# Mutations in a minibinder directed at an LRAT domain-containing protein

The binder covered a surface built mostly of loops on an LRAT domain-containing protein from Bacillaceae, where aromatic and aliphatic side chains lay among histidines and lysines.

Target sequence: MSHSTTNSIKTYPQTNELITPGDILYSSKGWSTFLVGHVGIVGPDLSIHHSHPSGGYSDSLPGYLSRHKFGGDIIVFRPKIGASQAAEWAVKNIGAVNKYIFHLHLDNIALNYCSKFIWQAFWFSQSVDITSRNLSHRSKNWVYPMNIKSSWNLEVVTTINL

Starting sequence of the 79-residue minibinder: HSDARERRREMREDILEPLKYDADTLIAMIEGVIEVLDEEIADDDADNVEEKQAAIEHGREVIAATREFYRIVARVFRQ

The binder's first helix ran across this surface, from the target's Lys69 and Phe70, past His38 and Pro53, to the loop spanning Lys99 to His105. Each design below was made by mutating the running best binder, initially the starting sequence. All structures and outcomes were computational predictions, evaluated at the interface, and none was measured.

## 1. Glu17 to Arg and Ala28 to Val

Together, Glu17 to Arg and Ala28 to Val greatly destabilized the predicted complex. The binder's Glu17 had rested against target Phe70, while Ala28 had nestled against target Tyr100, Ile101 and Phe102, sharing a backbone hydrogen bond with Phe102. The variant could not be placed reliably. A branched valine may have crowded that close approach, although the charge reversal could also have contributed.

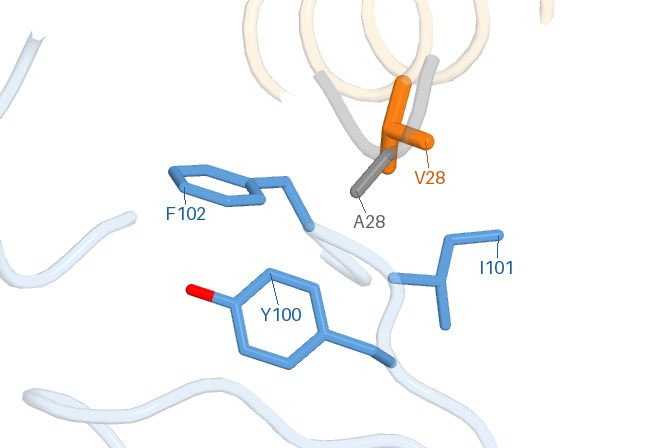
Ala28 to Val, with the old side chain in gray, the new one in orange and target Tyr100, Ile101 and Phe102 in blue. In every panel, a dashed line is a polar contact in that particular model; some don't hold up in repeat predictions, and the text doesn't count them.

## 2. Thr66 to Ile

When Thr66 to Ile was introduced, predicted binding held about steady. Neither side chain made lasting contact with the target from this site on the binder's second helix, and threonine was retained.

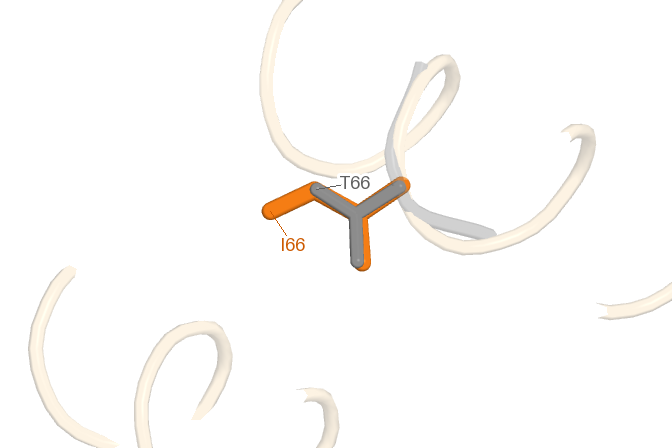
Thr66 to Ile, with no target residue near enough to be drawn.

## 3. Pro18 to Gln and Gly32 to Met

For Pro18 to Gln with Gly32 to Met, the computed change in binding was a large decrease. The binder's Pro18 had lain against target Trp31, Ser32 and Phe70, and its Gly32 had grazed target Ile101, Phe102 and Trp142. No dependable arrangement emerged for the variant. Methionine perhaps lacked room, but its effect was not separated from that of glutamine.

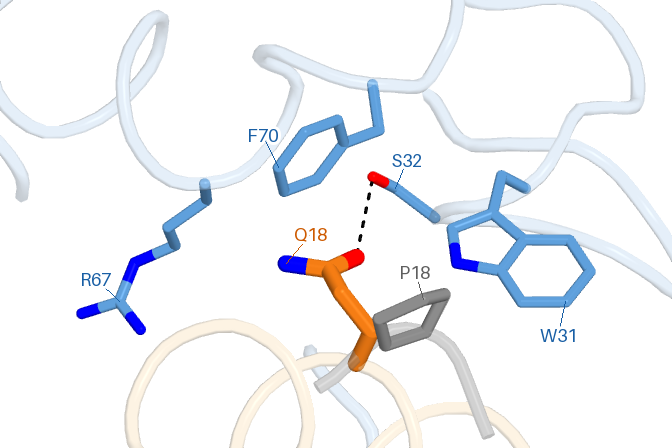
Pro18 to Gln beside target Trp31, Ser32, Arg67 and Phe70.

## 4. Asp22 to Asn

The Asp22 to Asn variant was expected to bind more tightly than the running best, and replaced it. Aspartate had touched target Ser32 and hydrogen-bonded to the backbone of Phe34. Asparagine bonded to the target backbone at Trp31, Ser32 and Phe34 and leaned on Phe34, probably because an amide both donates and accepts hydrogen bonds. Elsewhere, binder Val36 gained contact with target Trp142, while binder Glu17 left target Phe70.

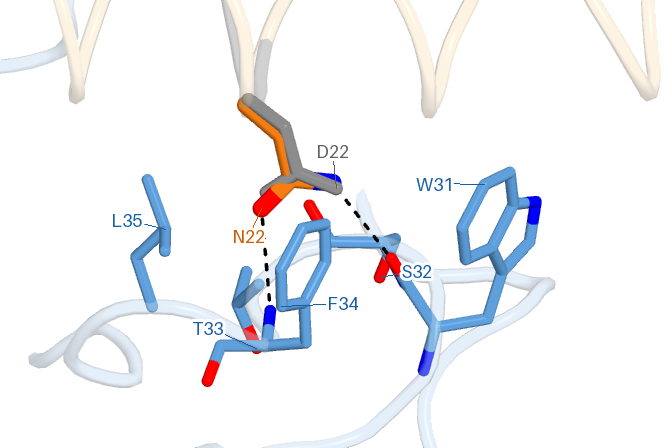
Asp22 to Asn alongside target residues Trp31 through Leu35.

## 5. Pro18 to Val

The modelled complex of the Pro18 to Val variant was tighter, and this mutation was carried forward. Proline had by now contacted only target Trp31, whereas valine met Ser32 and Phe70. The binder's Met11, Asp14 and Met29 also gained packing against target Phe70, Lys69 and Leu35, respectively. Removing proline may have relaxed the helix while keeping a compact nonpolar group at the interface.

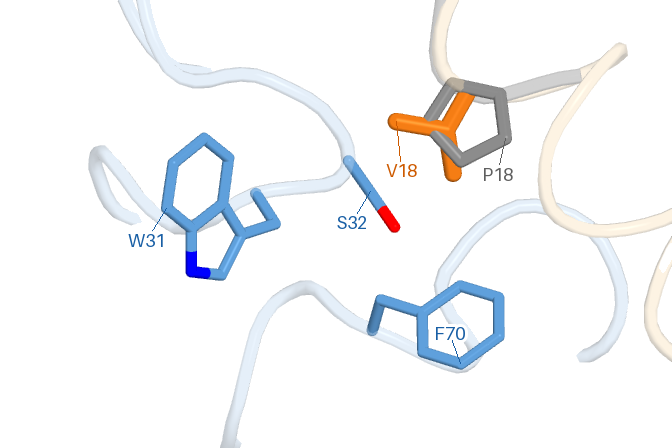
Pro18 to Val near target Trp31, Ser32 and Phe70.

## 6. Glu31 to Asn

Under Glu31 to Asn, the predicted interface became neither clearly stronger nor weaker, and glutamate stayed. Asparagine lost the salt bridge to target Lys99 but preserved contact with Ile101, suggesting that the charge pair was dispensable.

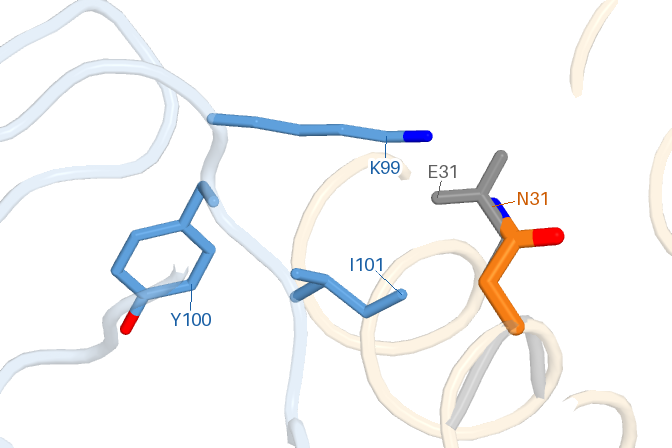
Glu31 to Asn beside target Lys99, Tyr100 and Ile101.

## 7. Glu39 to Ser

Glu39 to Ser left the complex's predicted stability essentially unchanged and was not adopted. Glutamate had hydrogen-bonded to target His105, whereas the shorter serine found no consistent partner. That bond, at the edge of the interface, apparently contributed little.

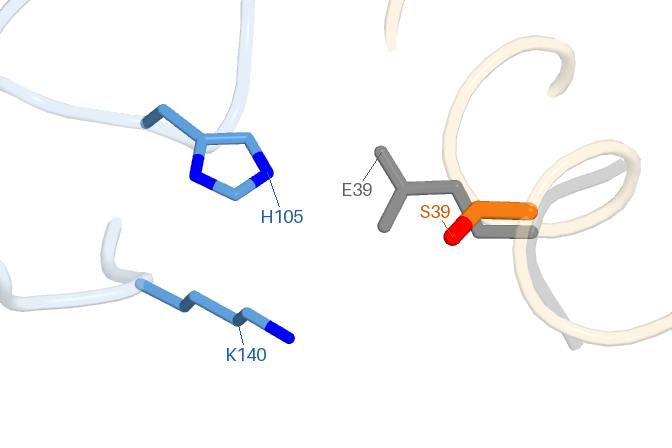
Glu39 to Ser with target His105 and Lys140.

## 8. Gly32 to Asp

Introducing Gly32 to Asp gave far looser predicted binding. Glycine had brushed target Ile101, Phe102 and Trp142, and with aspartate the binder's position became uncertain. This largely nonpolar patch probably tolerated neither the added bulk nor a buried charge.

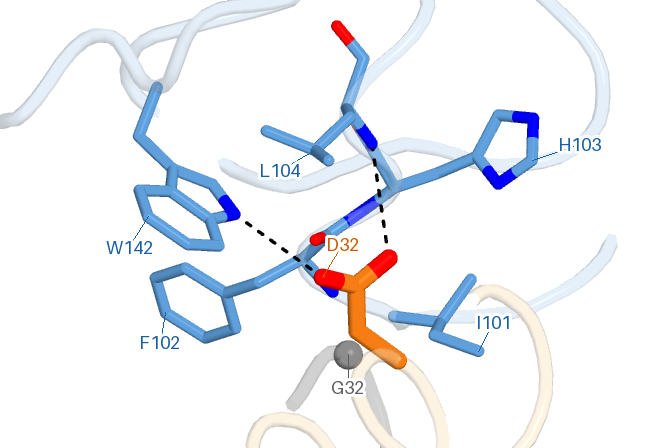
Gly32 to Asp among target Ile101, Phe102, His103, Leu104 and Trp142.

## 9. Glu17 to Gly and Ala28 to Arg

Glu17 to Gly with Ala28 to Arg produced a large decrease in computed binding. The binder's Glu17 had only skimmed target Arg67, whereas its Ala28 had fitted closely against target Tyr100 through Phe102. No trustworthy complex was obtained. Arginine was plausibly too large for that site, though glycine may also have weakened the helix.

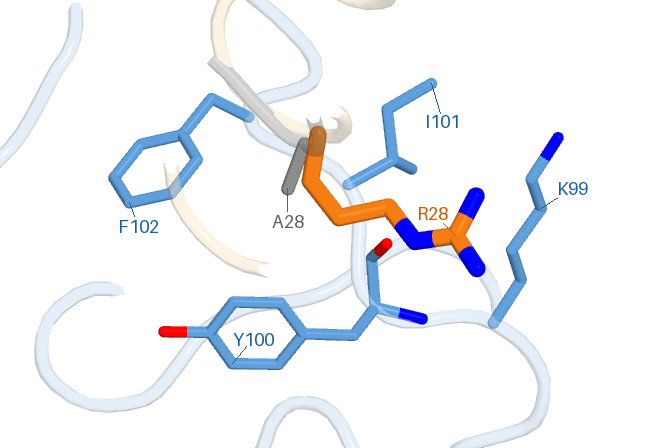
Ala28 to Arg beside target Lys99, Tyr100, Ile101 and Phe102.

## 10. Glu31 to Val

The Glu31 to Val variant was expected to bind more weakly than the running best. Valine kept contact with target Ile101 but lost the Lys99 salt bridge, and binder Glu35 no longer lay against Ile101. Since asparagine had lost the same bridge harmlessly, valine's branched shape or the disturbed neighbouring contact was the likelier cause.

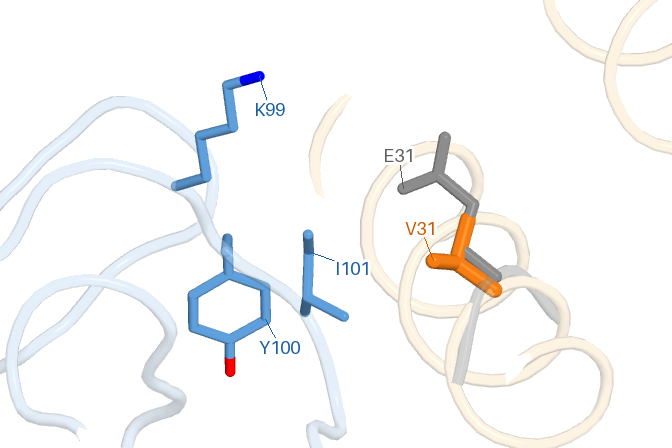
Glu31 to Val near target Lys99, Tyr100 and Ile101.

## 11. Glu17 to Asp

The Glu17 to Asp variant was predicted to bind about as tightly as the running best, which was kept. Shortening the acidic side chain removed only a glancing contact with target Arg67.

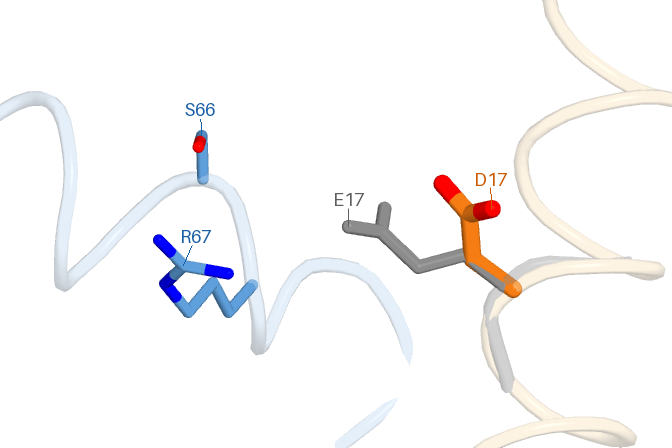
Glu17 to Asp with target Ser66 and Arg67.

## 12. Tyr21 to Ala and Ala28 to Ser

Under Tyr21 to Ala and Ala28 to Ser, the modelled interface became much weaker. Tyrosine had covered target Thr33, His38, His52 and Pro53 and hydrogen-bonded to His38; alanine scarcely reached His52 and Pro53. Binder Asn22 also lost its bonds to the backbone of target Ser32 and Phe34. Serine preserved the contacts of Ala28 and added a hydrogen bond to the backbone of target Tyr100. The missing ring was therefore a plausible cause, although neither mutation was tested alone.

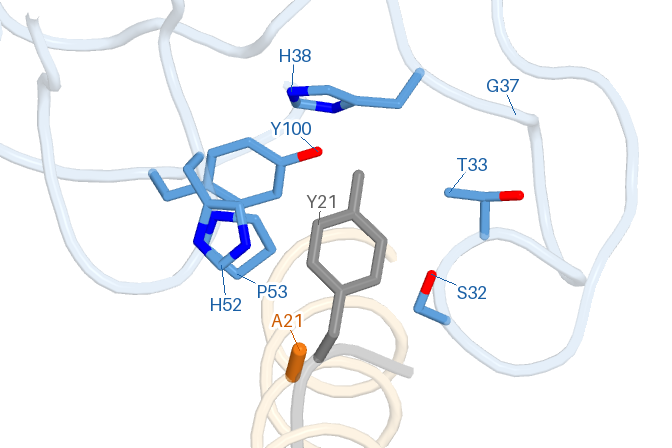
Tyr21 to Ala among target residues including Thr33, His38, His52 and Pro53.

## 13. Ala28 to Gly and Glu51 to Ala

Ala28 to Gly with Glu51 to Ala strongly destabilized the computed complex. Glycine kept the backbone bond to target Phe102 but lost alanine's packing against Tyr100 through Phe102. Binder Met11 and Asp24 parted from target Phe70 and Pro53, respectively, although binder Val18 reached target Trp31. The lost methyl group may have mattered, but an indirect effect of position 51, on the second helix and without lasting target contact in either form, was not excluded.

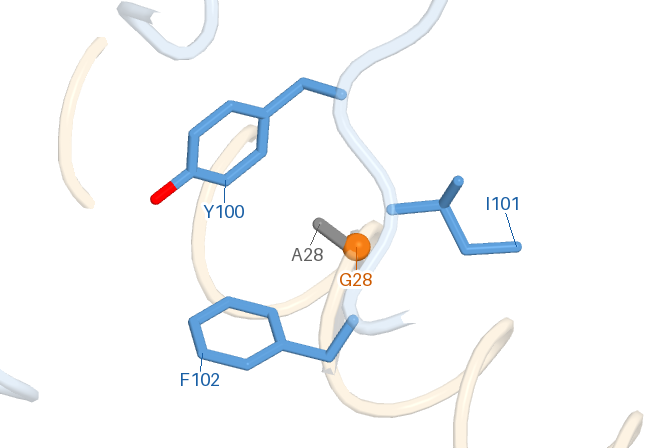
Ala28 to Gly beside target Tyr100, Ile101 and Phe102.

## 14. Ala28 to Trp

With Ala28 to Trp introduced, predicted binding was far looser. The binder could no longer be positioned with confidence, presumably because an indole could not fit where alanine had met target Tyr100 through Phe102, with the backbones close enough to hydrogen-bond.

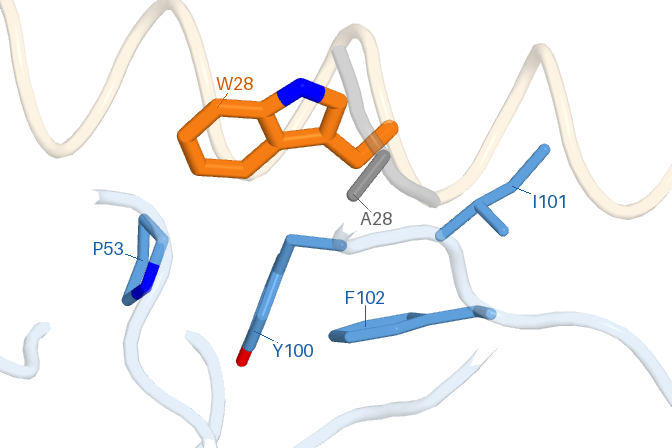
Ala28 to Trp with target Pro53, Tyr100, Ile101 and Phe102.

## 15. His1 to Gly and Val33 to Ile

For His1 to Gly with Val33 to Ile, the computed change in binding was negligible, and neither was kept. The binder's first residue, in a loop, had no persistent target contact before or after, and isoleucine, like valine, only grazed target Trp142.

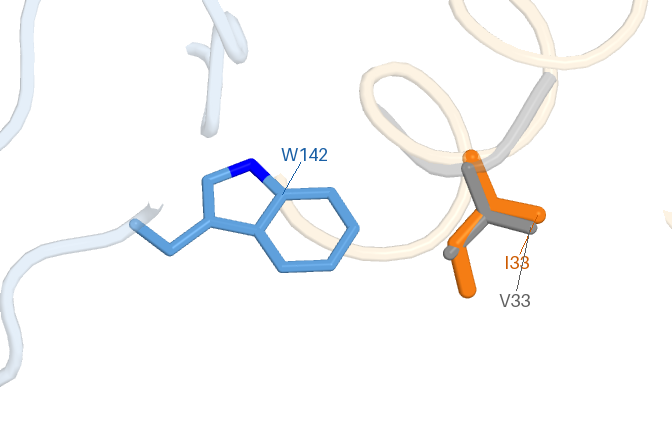
Val33 to Ile near target Trp142.

## 16. Tyr21 to Trp and Glu35 to Gln

The variant combining Tyr21 to Trp and Glu35 to Gln was expected to bind more tightly and became the running best. Tryptophan gave up the hydrogen bond to target His38 but kept tyrosine's packing and extended it to Ser32, Arg67 and His68. Glutamine exchanged contact with target Ile101 and a hydrogen bond to His103 for packing against His103 and a bond to the Leu104 backbone.

Binder Glu17 also gained a salt bridge to target Lys69, and binder Val18 met target Trp31 and Lys69, while binder Met29 left target Leu35. The broader ring, the amide or both could have supplied the gain.

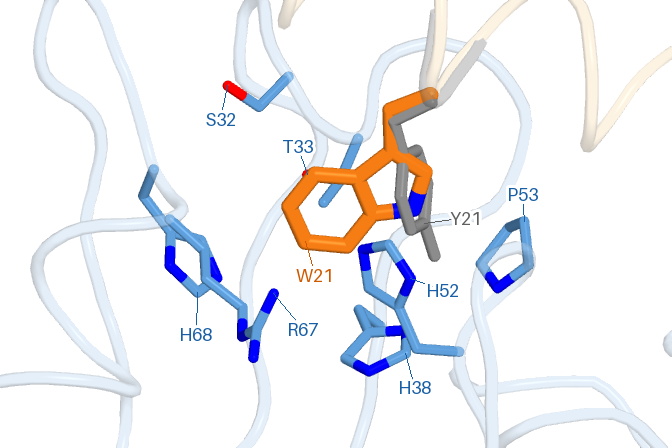
Tyr21 to Trp among target Ser32, Thr33, His38, His52, Pro53, Arg67 and His68.

## 17. Asp14 to Gly and Val36 to Ala

The modelled complex with Asp14 to Gly and Val36 to Ala was about as tight as that of the running best, which stood. Aspartate had lain against target Lys69 and Phe70, forming a salt bridge with the lysine, and valine against target Leu104 and Trp142. The smaller replacements made only faint contact. A salt bridge gained between binder Glu39 and target Lys140 may have compensated, but the contacts did not fully explain the tolerance.

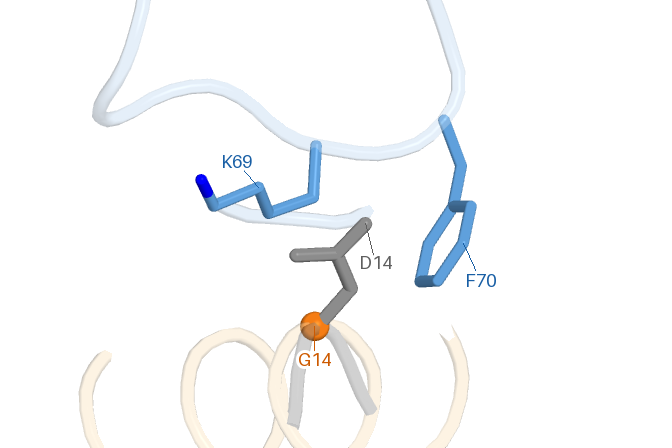
Asp14 to Gly beside target Lys69 and Phe70.

## The final design and the target's preferences

The best overall was design 16, carrying Pro18 to Val, Tyr21 to Trp, Asp22 to Asn and Glu35 to Gln. Its interface was confidently modelled, and its predicted binding far exceeded that of the start.

Final sequence: HSDARERRREMREDILEVLKWNADTLIAMIEGVIQVLDEEIADDDADNVEEKQAAIEHGREVIAATREFYRIVARVFRQ

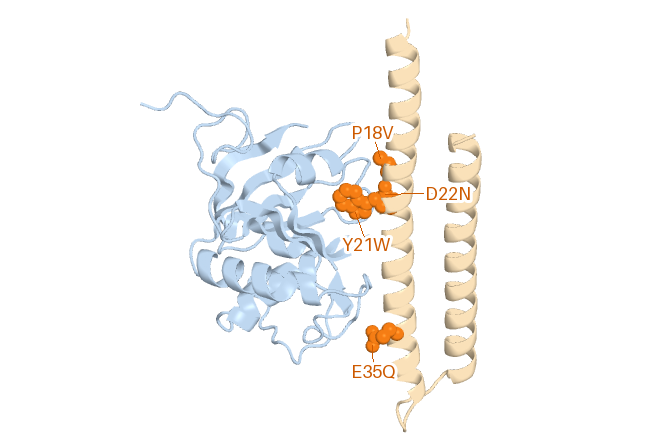
The whole final complex, with the target in pale blue, the binder in pale orange and side chains that differ from the start as orange spheres.

The predictions favored an interface carried by the binder's first helix, with a compact nonpolar valine at position 18, a large aromatic ring at 21 and an amide at 22 to bond with the target's loop backbone. Tryptophan at 21 and glutamine at 35 were supported only as a pair. Binder Thr25 and Met29 supplied further packing but were never varied.

The predictions also favored keeping alanine at 28 and glycine at 32, where the helix approached target Ile101 and Phe102. Every design altering either fared far worse, although only tryptophan at 28 and aspartate at 32 were tested alone. Bulk or charge at those sites was the chief thing to avoid, followed by valine at 31, whereas binder positions 14, 17, 33, 36 and 39 each tolerated at least one substitution.